Substitutions in a minibinder against a bacterial peptidase M15A domain

The target is a bacterial peptidase M15A C-terminal domain-containing protein.

Target sequence: MLKSPKNHIRISRNFILSEFECPCCKRVMIDFRLVDMLEILRKKIGDKPIIVNSGYRCVEYNQKVGGVPESYHLYGMAADVRVPGVAPAELLAYAEEVGFLGLGLYDTFCHLDIRYNYTRWEG

Starting binder, the first reference: QLTEAEQLAELLRLYDRDGRAVFRSTSEDGSDIQLAWRLGRMAQALQPPRVHDALQVSADGSEFAVTRRDFSR

The two are predicted to dock like this:
Amino acid sequence: MLKSPKNHIRISRNFILSEFECPCCKRVMIDFRLVDMLEILRKKIGDKPIIVNSGYRCVEYNQKVGGVPESYHLYGMAADVRVPGVAPAELLAYAEEVGFLGLGLYDTFCHLDIRYNYTRWEG
Amino acid sequence: QLTEAEQLAELLRLYDRDGRAVFRSTSEDGSDIQLAWRLGRMAQALQPPRVHDALQVSADGSEFAVTRRDFSR
Repeated sequence: MLKSPKNHIRISRNFILSEFECPCCKRVMIDFRLVDMLEILRKKIGDKPIIVNSGYRCVEYNQKVGGVPESYHLYGMAADVRVPGVAPAELLAYAEEVGFLGLGLYDTFCHLDIRYNYTRWEG
Repeated sequence: QLTEAEQLAELLRLYDRDGRAVFRSTSEDGSDIQLAWRLGRMAQALQPPRVHDALQVSADGSEFAVTRRDFSR
């Protein structure tokens, strides 16, 4: 078990810093409002755990996974999330109510980001 | 040494000058990074919606920064 006290830093009621790190470079960049909005989402869905599949992506990792060159993951403004027991389409609807303007529907997860112009898509 | 209020004032000054504040981590338990998180949230709350502030932490946790990006320009 790897122990890095700094990677296990709690930044909110339900999230720790390392949940958002890039798996390629192990760096993290995370927008303060993204986490606040994820906490609001968590409350709205009845405090069910939100699992972060992908948070910050460095340029190299974003390219590897097929992300667009100006992905909000590059700025720590996006998270790909899932909630066990909540279908992705239902989760996306809650996220839209919370105020996420970047809303991607995928088979097993949702892409959520805090961009400024409403954009919804399916992958 | 510095109080939280003095550290916030320094962060705001560095933001005004550089748009970022970079620190070398000196704590083993990450308490300095948690402080930066709290201070960064307070600083961002004073800004218009298109100003995006973030915490960045290096792979080994030895360096961290609070950075600012302004999407209104």

Every structure and outcome here comes from computational prediction rather than an experiment.

Trial 1. Does S25D/Q34K/W37Q/A59Q impair binding to the target?

Result: Yes, predicted binding is greatly impaired. In the binder's second helix, Trp37 lies against target Ile11, Ile30, Phe32 and Val35 and hydrogen-bonds to the Ile11 backbone; glutamine keeps only the Ile11 and Phe32 contacts. Lys34 loses the hold Gln34 has on target Ile9 and Arg10. These losses probably outweigh the loop changes, where Asp25 makes a salt bridge to target Lys6 and Gln59 meets target Arg27.

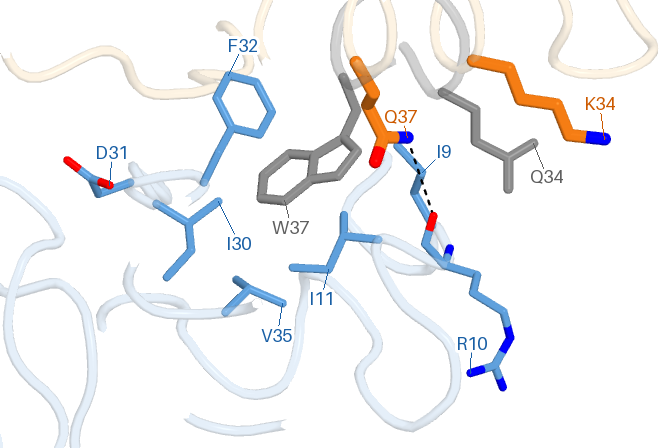
W37Q and Q34K near target Ile9, Arg10, Ile11 and Phe32, with old side chains gray, new ones orange and target residues blue. The close-ups each come from a single predicted structure, whose polar contacts are dashed; the description keeps to bonds found in a majority of the models.

Trial 2. Does R41L/D60M make the binder stickier?

Result: No, it is predicted to be far less sticky, with no reliable placement on the target. The binder's helical Arg41 rests against target Phe32 and forms a salt bridge with Asp36, which leucine cannot do. Loop residue Asp60 has no steady contact, making arginine's removal the likelier cause.

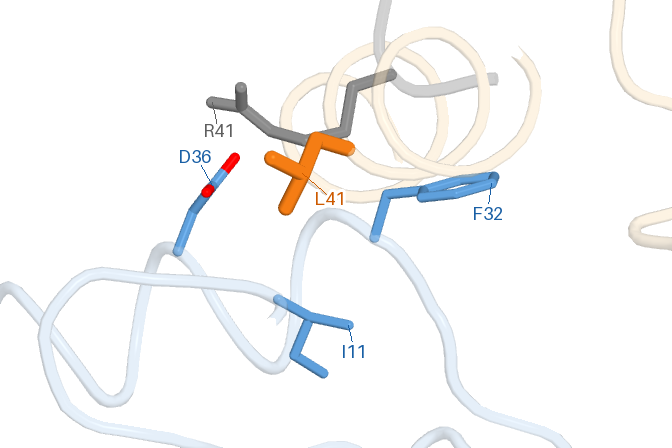
R41L overlaid on the reference pose beside target Phe32 and Asp36.

Trial 3. What is the expected binding outcome of R50K/A54R/R69K/F71W?

Result: Probably unchanged binding. Lys50 and Lys69 keep the positive charge and their respective contacts with target Tyr116 and Tyr75. Arg54 reaches target Met29, and the larger Trp71 adds target Tyr72 and Tyr75 to Met77 and Tyr116. The extra contact brings no clear gain, and the reference stays.

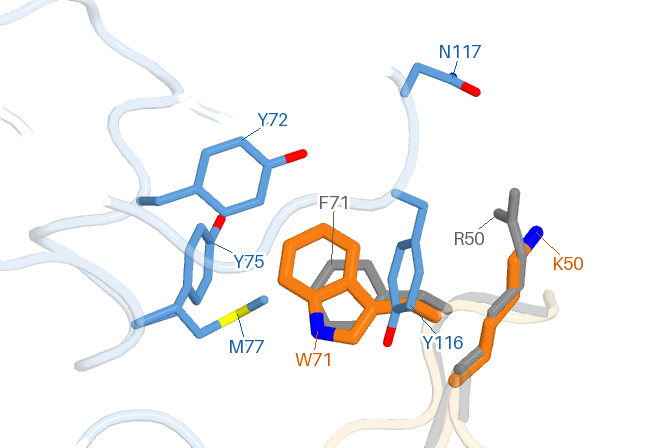
F71W and R50K beside target Tyr72, Tyr75, Met77 and Tyr116.

Trial 4. Does E28I/W37I/L55F/V57W give better affinity than the reference has?

Result: No, predicted affinity is far poorer, and the binding position becomes uncertain. Leu55 and Val57, on the binder's second strand, make backbone hydrogen bonds to target Ile30 and Val28, while both side chains touch Leu17. Bulky rings could disturb this pairing, and Ile37 removes the broad tryptophan surface. Glu28 only grazes the target in the reference.

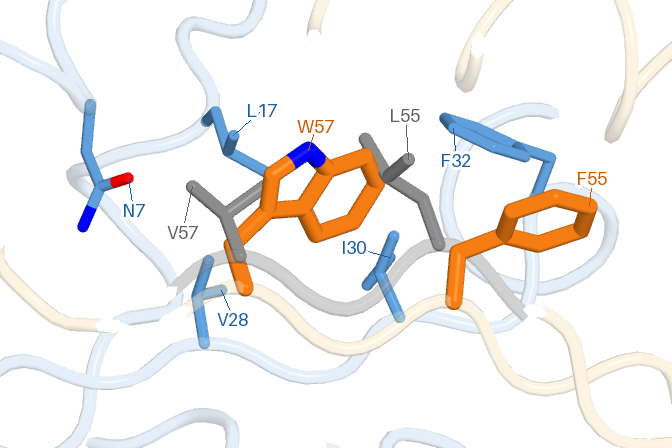
V57W and L55F near target Leu17, Val28, Ile30 and Phe32.

Trial 5. Is binding worse or better with Q34E/W37Y/H52R/D53L?

Result: Better, by prediction. On the strand, Arg52 replaces histidine's hydrogen bond to target Asp31 with a salt bridge and reaches Tyr116. Leu53 keeps its backbone bond to target Phe32 and offers that ring a nonpolar neighbor in place of a charge. Tyr37 still covers target Ile11, Ile30 and Phe32, while Glu34 loosens from Ile9 and Arg10. The strand changes plausibly help, though none is tested alone. All four carry forward into the new reference.

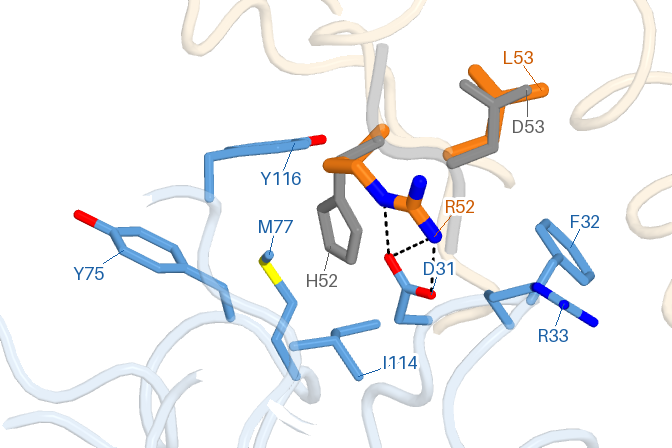
H52R and D53L beside target Asp31, Phe32, Met77 and Tyr116.

Trial 6. Does I33W/R50W/V57A/D60W impair binding?

Result: Yes, severely, in the prediction. Ala57 keeps the backbone bond to target Val28 but loses valine's side-chain contacts with Lys6, Leu17 and Val28, probably leaving a gap. Trp50 slips away from target Tyr116. Trp33 adds contact with target Lys6, while Trp60 finds no steady partner.

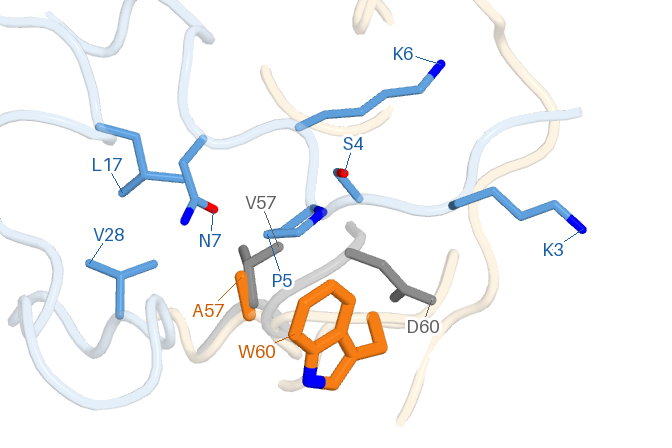
V57A and D60W near target Pro5, Lys6, Leu17 and Val28.

Trial 7. Does D29I/P49K/Q56M/A59V make the binder stickier?

Result: No, the modelled binder is much less sticky and cannot be placed with confidence. In the reference, loop residues Pro49 and Ala59 make backbone hydrogen bonds to target Tyr116 and Lys6, Gln56 touches Met29, and Asp29 is peripheral. Losing proline's rigidity or crowding position 59 might matter, but the contacts cannot settle it.

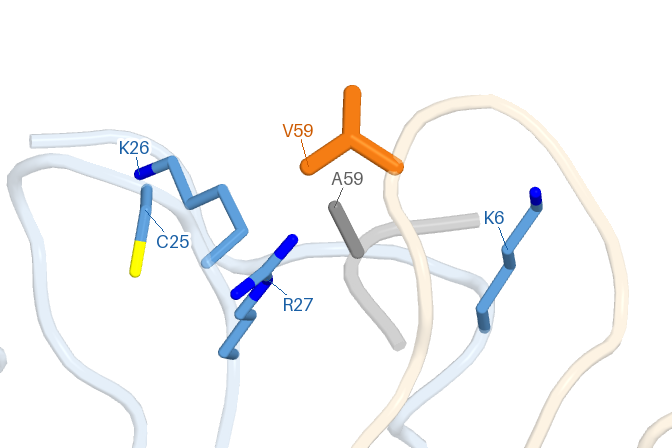
A59V near target Lys6, Lys26 and Arg27.

Trial 8. What is the expected binding outcome of S25G/R41E/L53F/A59K?

Result: Probably much diminished binding, with no dependable pose. Glu41 puts a negative charge where arginine pairs with target Asp36, and Lys59 puts a positive one near target Lys6 and Lys26. Either could be repelled. Phe53 adds bulk beside target Phe32, while Ser25 has no steady contact to lose.

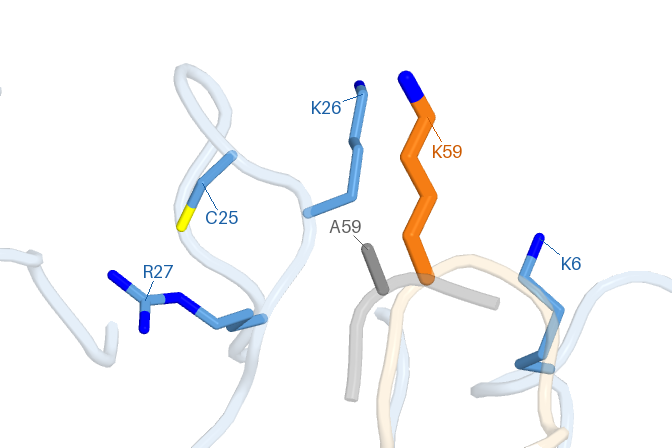
A59K beside target Lys6, Lys26 and Arg27.

Trial 9. Does Y37L/Q44V/L55W/Q56W give better affinity than the reference has?

Result: No, computed affinity is far poorer, and the pose is unresolved. The binder's Tyr37, Gln44 and Leu55 all touch target Phe32, so its surroundings change from several sides at once. Leu37 lacks the aromatic face, and Trp55 may be too large. Trp56 also replaces the glutamine against target Met29.

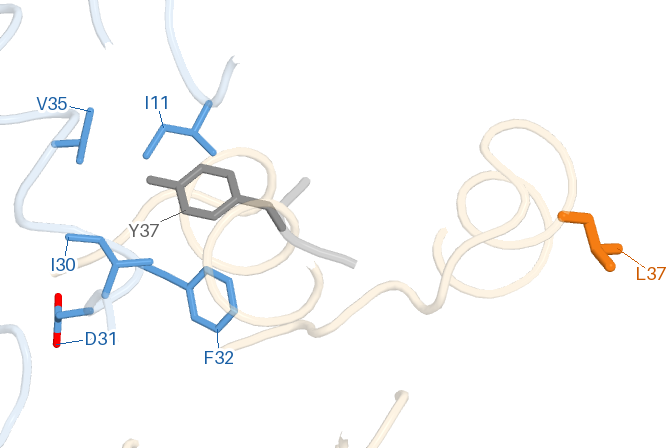
Y37L overlaid on the reference pose near target Ile11, Ile30 and Phe32.

Trial 10. Is binding worse or better with R41P/L53Y/A54V/Q56K?

Result: Predicted to be much worse, without a trustworthy pose. Pro41 removes the salt bridge to target Asp36 and may distort the binder's helix. The other substitutions alter the strand where it meets target Phe32 and Met29, and their effects cannot be separated.

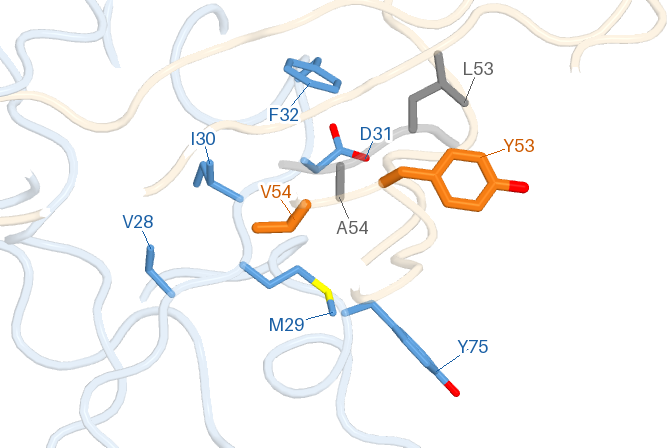
A54V and L53Y overlaid on the reference pose near target Met29, Asp31 and Phe32.

Trial 11. Does A36G/R41G/V57T/R69S impair binding?

Result: Yes, predicted binding falls sharply and no convincing complex forms. The glycines probably weaken the binder's helix, and the bridge to target Asp36 is again removed. Thr57 brings a hydroxyl toward nonpolar target Leu17 and Val28, while Ser69 shortens the side chain that reaches target Tyr75.

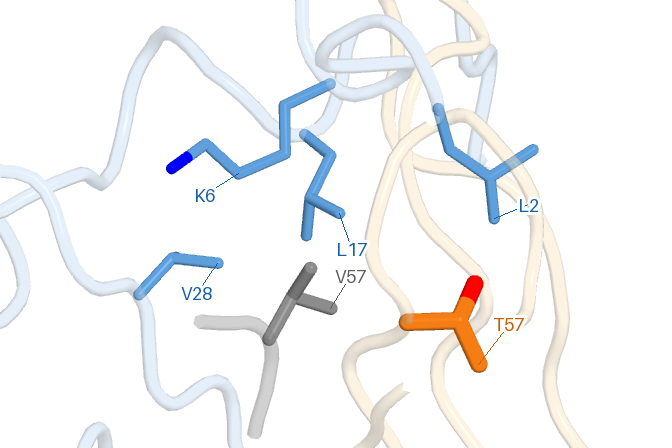
V57T overlaid on the reference pose near target Lys6, Leu17 and Val28.

Trial 12. Does G30L/V57L make the binder stickier?

Result: No, it is predicted to be less sticky. Loop residue Leu30 gains contact with target Ile9, but Leu57 loses target Leu17, and the binder's nearby Leu55 loses side-chain contact with target Ile30. Valine's compact shape may fit better than leucine's, although replacing the flexible glycine could also cost something.

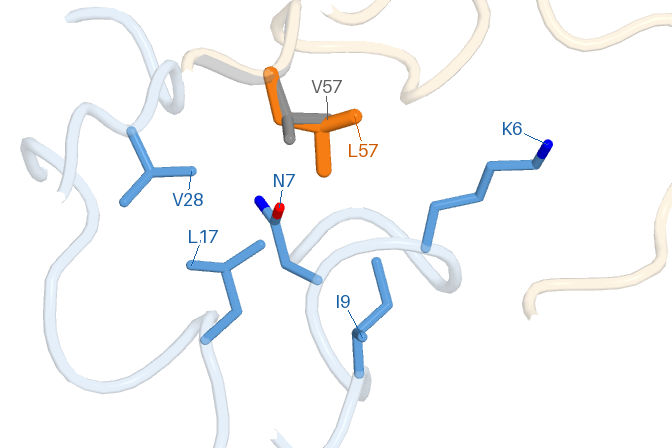
V57L beside target Lys6, Leu17 and Val28.

Trial 13. What is the expected binding outcome of Y37V/Q44D/L55E/S58G?

Result: Probably far weaker binding, with the placement left uncertain. Glu55 introduces a charge where leucine meets target Leu17, Ile30 and Phe32, and Asp44 adds another near Phe32. Val37 offers much less nonpolar cover than tyrosine. Gly58 may also loosen the loop whose backbone bonds to target Lys6.

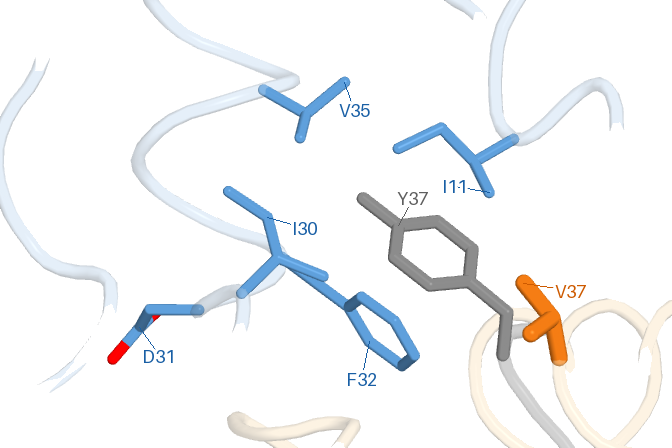
Y37V near target Ile11, Ile30, Phe32 and Val35.

Trial 14. Does Y15L/A54T give better affinity than the reference has?

Result: Yes, better predicted affinity. Threonine, which suits strands, extends position 54's contact from target Met29 to Ile30 and Asp31. The binder's Arg52 also gains target Arg33, though Tyr37 and Leu55 lose side-chain contact with target Ile30. Leu15, in the first helix, makes no steady target contact, so any contribution is probably indirect. Both substitutions join the reference.

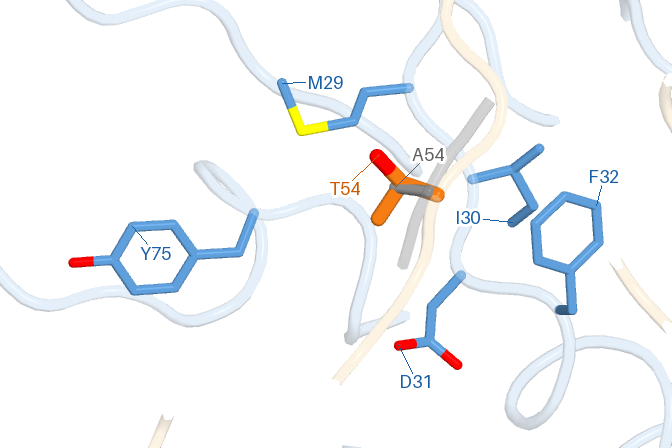
A54T beside target Met29, Ile30 and Asp31.

Trial 15. Is binding worse or better with V57W/A59F?

Result: Much worse, as modelled. Trp57 gains a hydrogen bond to target Asn7 but loses Lys6 and Leu17. Phe59 reaches target Ser4 but loses the backbone bond to Lys6. The binder shifts, breaking its hydrogen bonds to target Arg10 and Tyr116, which suggests that this end of the strand cannot accommodate both rings.

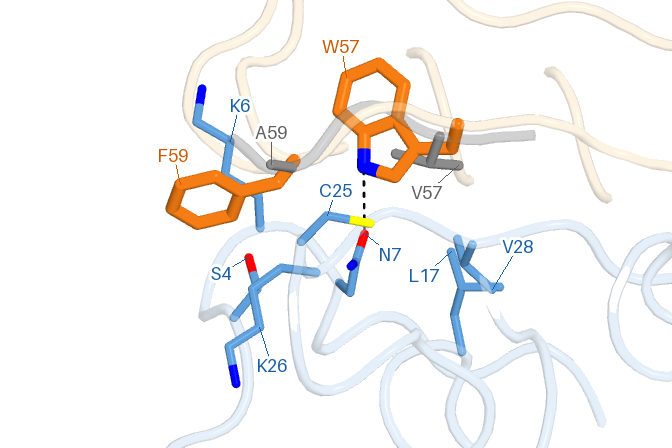
V57W and A59F near target Ser4, Asn7, Leu17, Lys26 and Val28.

Trial 16. Does G30D/Y37F/P49S/F71L impair binding?

Result: Yes, a large loss is predicted. Phe37 keeps tyrosine's contacts and adds target Ile30, Ser49 retains the backbone bond to target Tyr116, and Asp30 touches target Ile9. However, Leu71 loses target Met77, and the binder's Glu34, Arg50 and Leu55 lose links to target Arg10, Tyr116 and Leu17, respectively. These scattered losses identify no single cause.

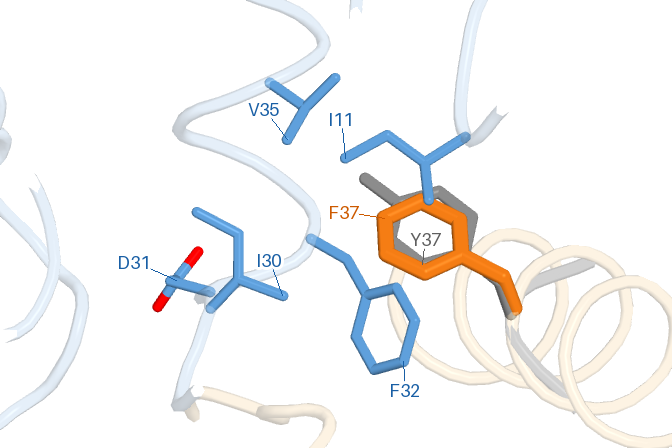
Y37F beside target Ile11, Ile30, Phe32 and Val35.

Trial 17. Does T54S/V66I make the binder stickier?

Result: No, it is predicted to be about equally sticky, and the reference stays. Ile66, on the third strand, preserves valine's contact with target Phe32. Ser54 only brushes the residues threonine rests against, so those contacts may not be essential and may not explain the gain in trial 14.

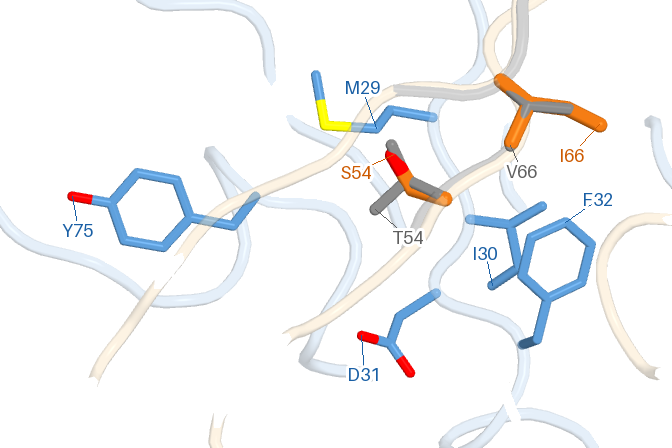
T54S and V66I near target Met29, Asp31 and Phe32.

Trial 18. What is the expected binding outcome of I33V/L53K/L55I/F71I?

Result: Probably greatly diminished binding. Val33 still touches target Ile9, and Lys53 still touches target Phe32, though it brings a charge to that ring. Ile55 loses target Leu17, Ile71 loses target Met77, and links to target Arg10 and Tyr116 disappear elsewhere. Side-chain shape appears to matter even among nonpolar residues.

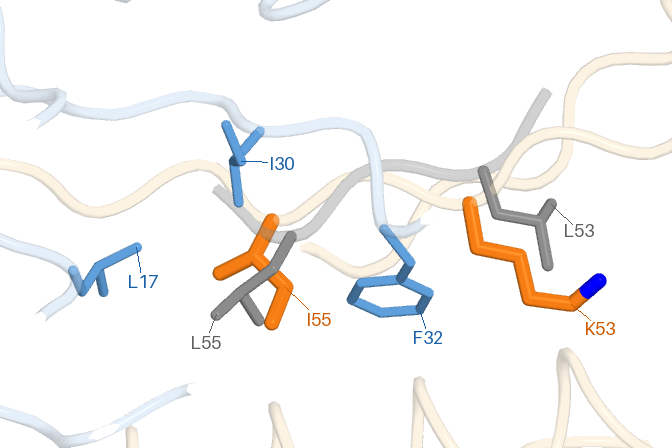
L55I and L53K beside target Leu17, Ile30 and Phe32.

The best design is the trial 14 reference, carrying Y15L/Q34E/W37Y/H52R/D53L/A54T. It has a confidently modelled interface and is predicted to bind far better than the start.

Final sequence: QLTEAEQLAELLRLLDRDGRAVFRSTSEDGSDIELAYRLGRMAQALQPPRVRLTLQVSADGSEFAVTRRDFSR

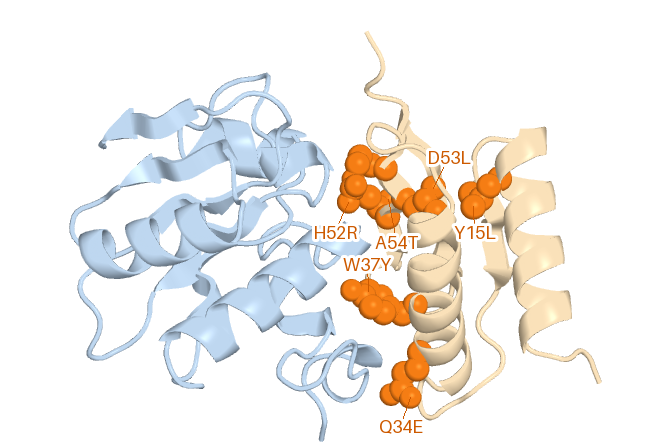
The final complex, with the target pale blue, the binder pale orange and side chains that differ from the start as orange spheres.

The predictions favor a binder strand paired with target Val28 and Ile30, and nonpolar cover around target Phe32. On the binder, that means leucine at 53 and 55, valine at 57 and an aromatic residue such as tyrosine at 37. They also favor arginines at 41 and 52, opposite target Asp36 and Asp31, a small residue at 59, and an aromatic at 71 reaching target Met77 and Tyr116. Positions 50, 54, 66 and 69 appear to tolerate similar side chains.

The predictions disfavor replacing the binder's Arg41 or Val57, putting a nonaromatic residue at 37, and adding bulk or charge at 55 or 59. Since these substitutions all come in combinations, each individual preference remains an inference.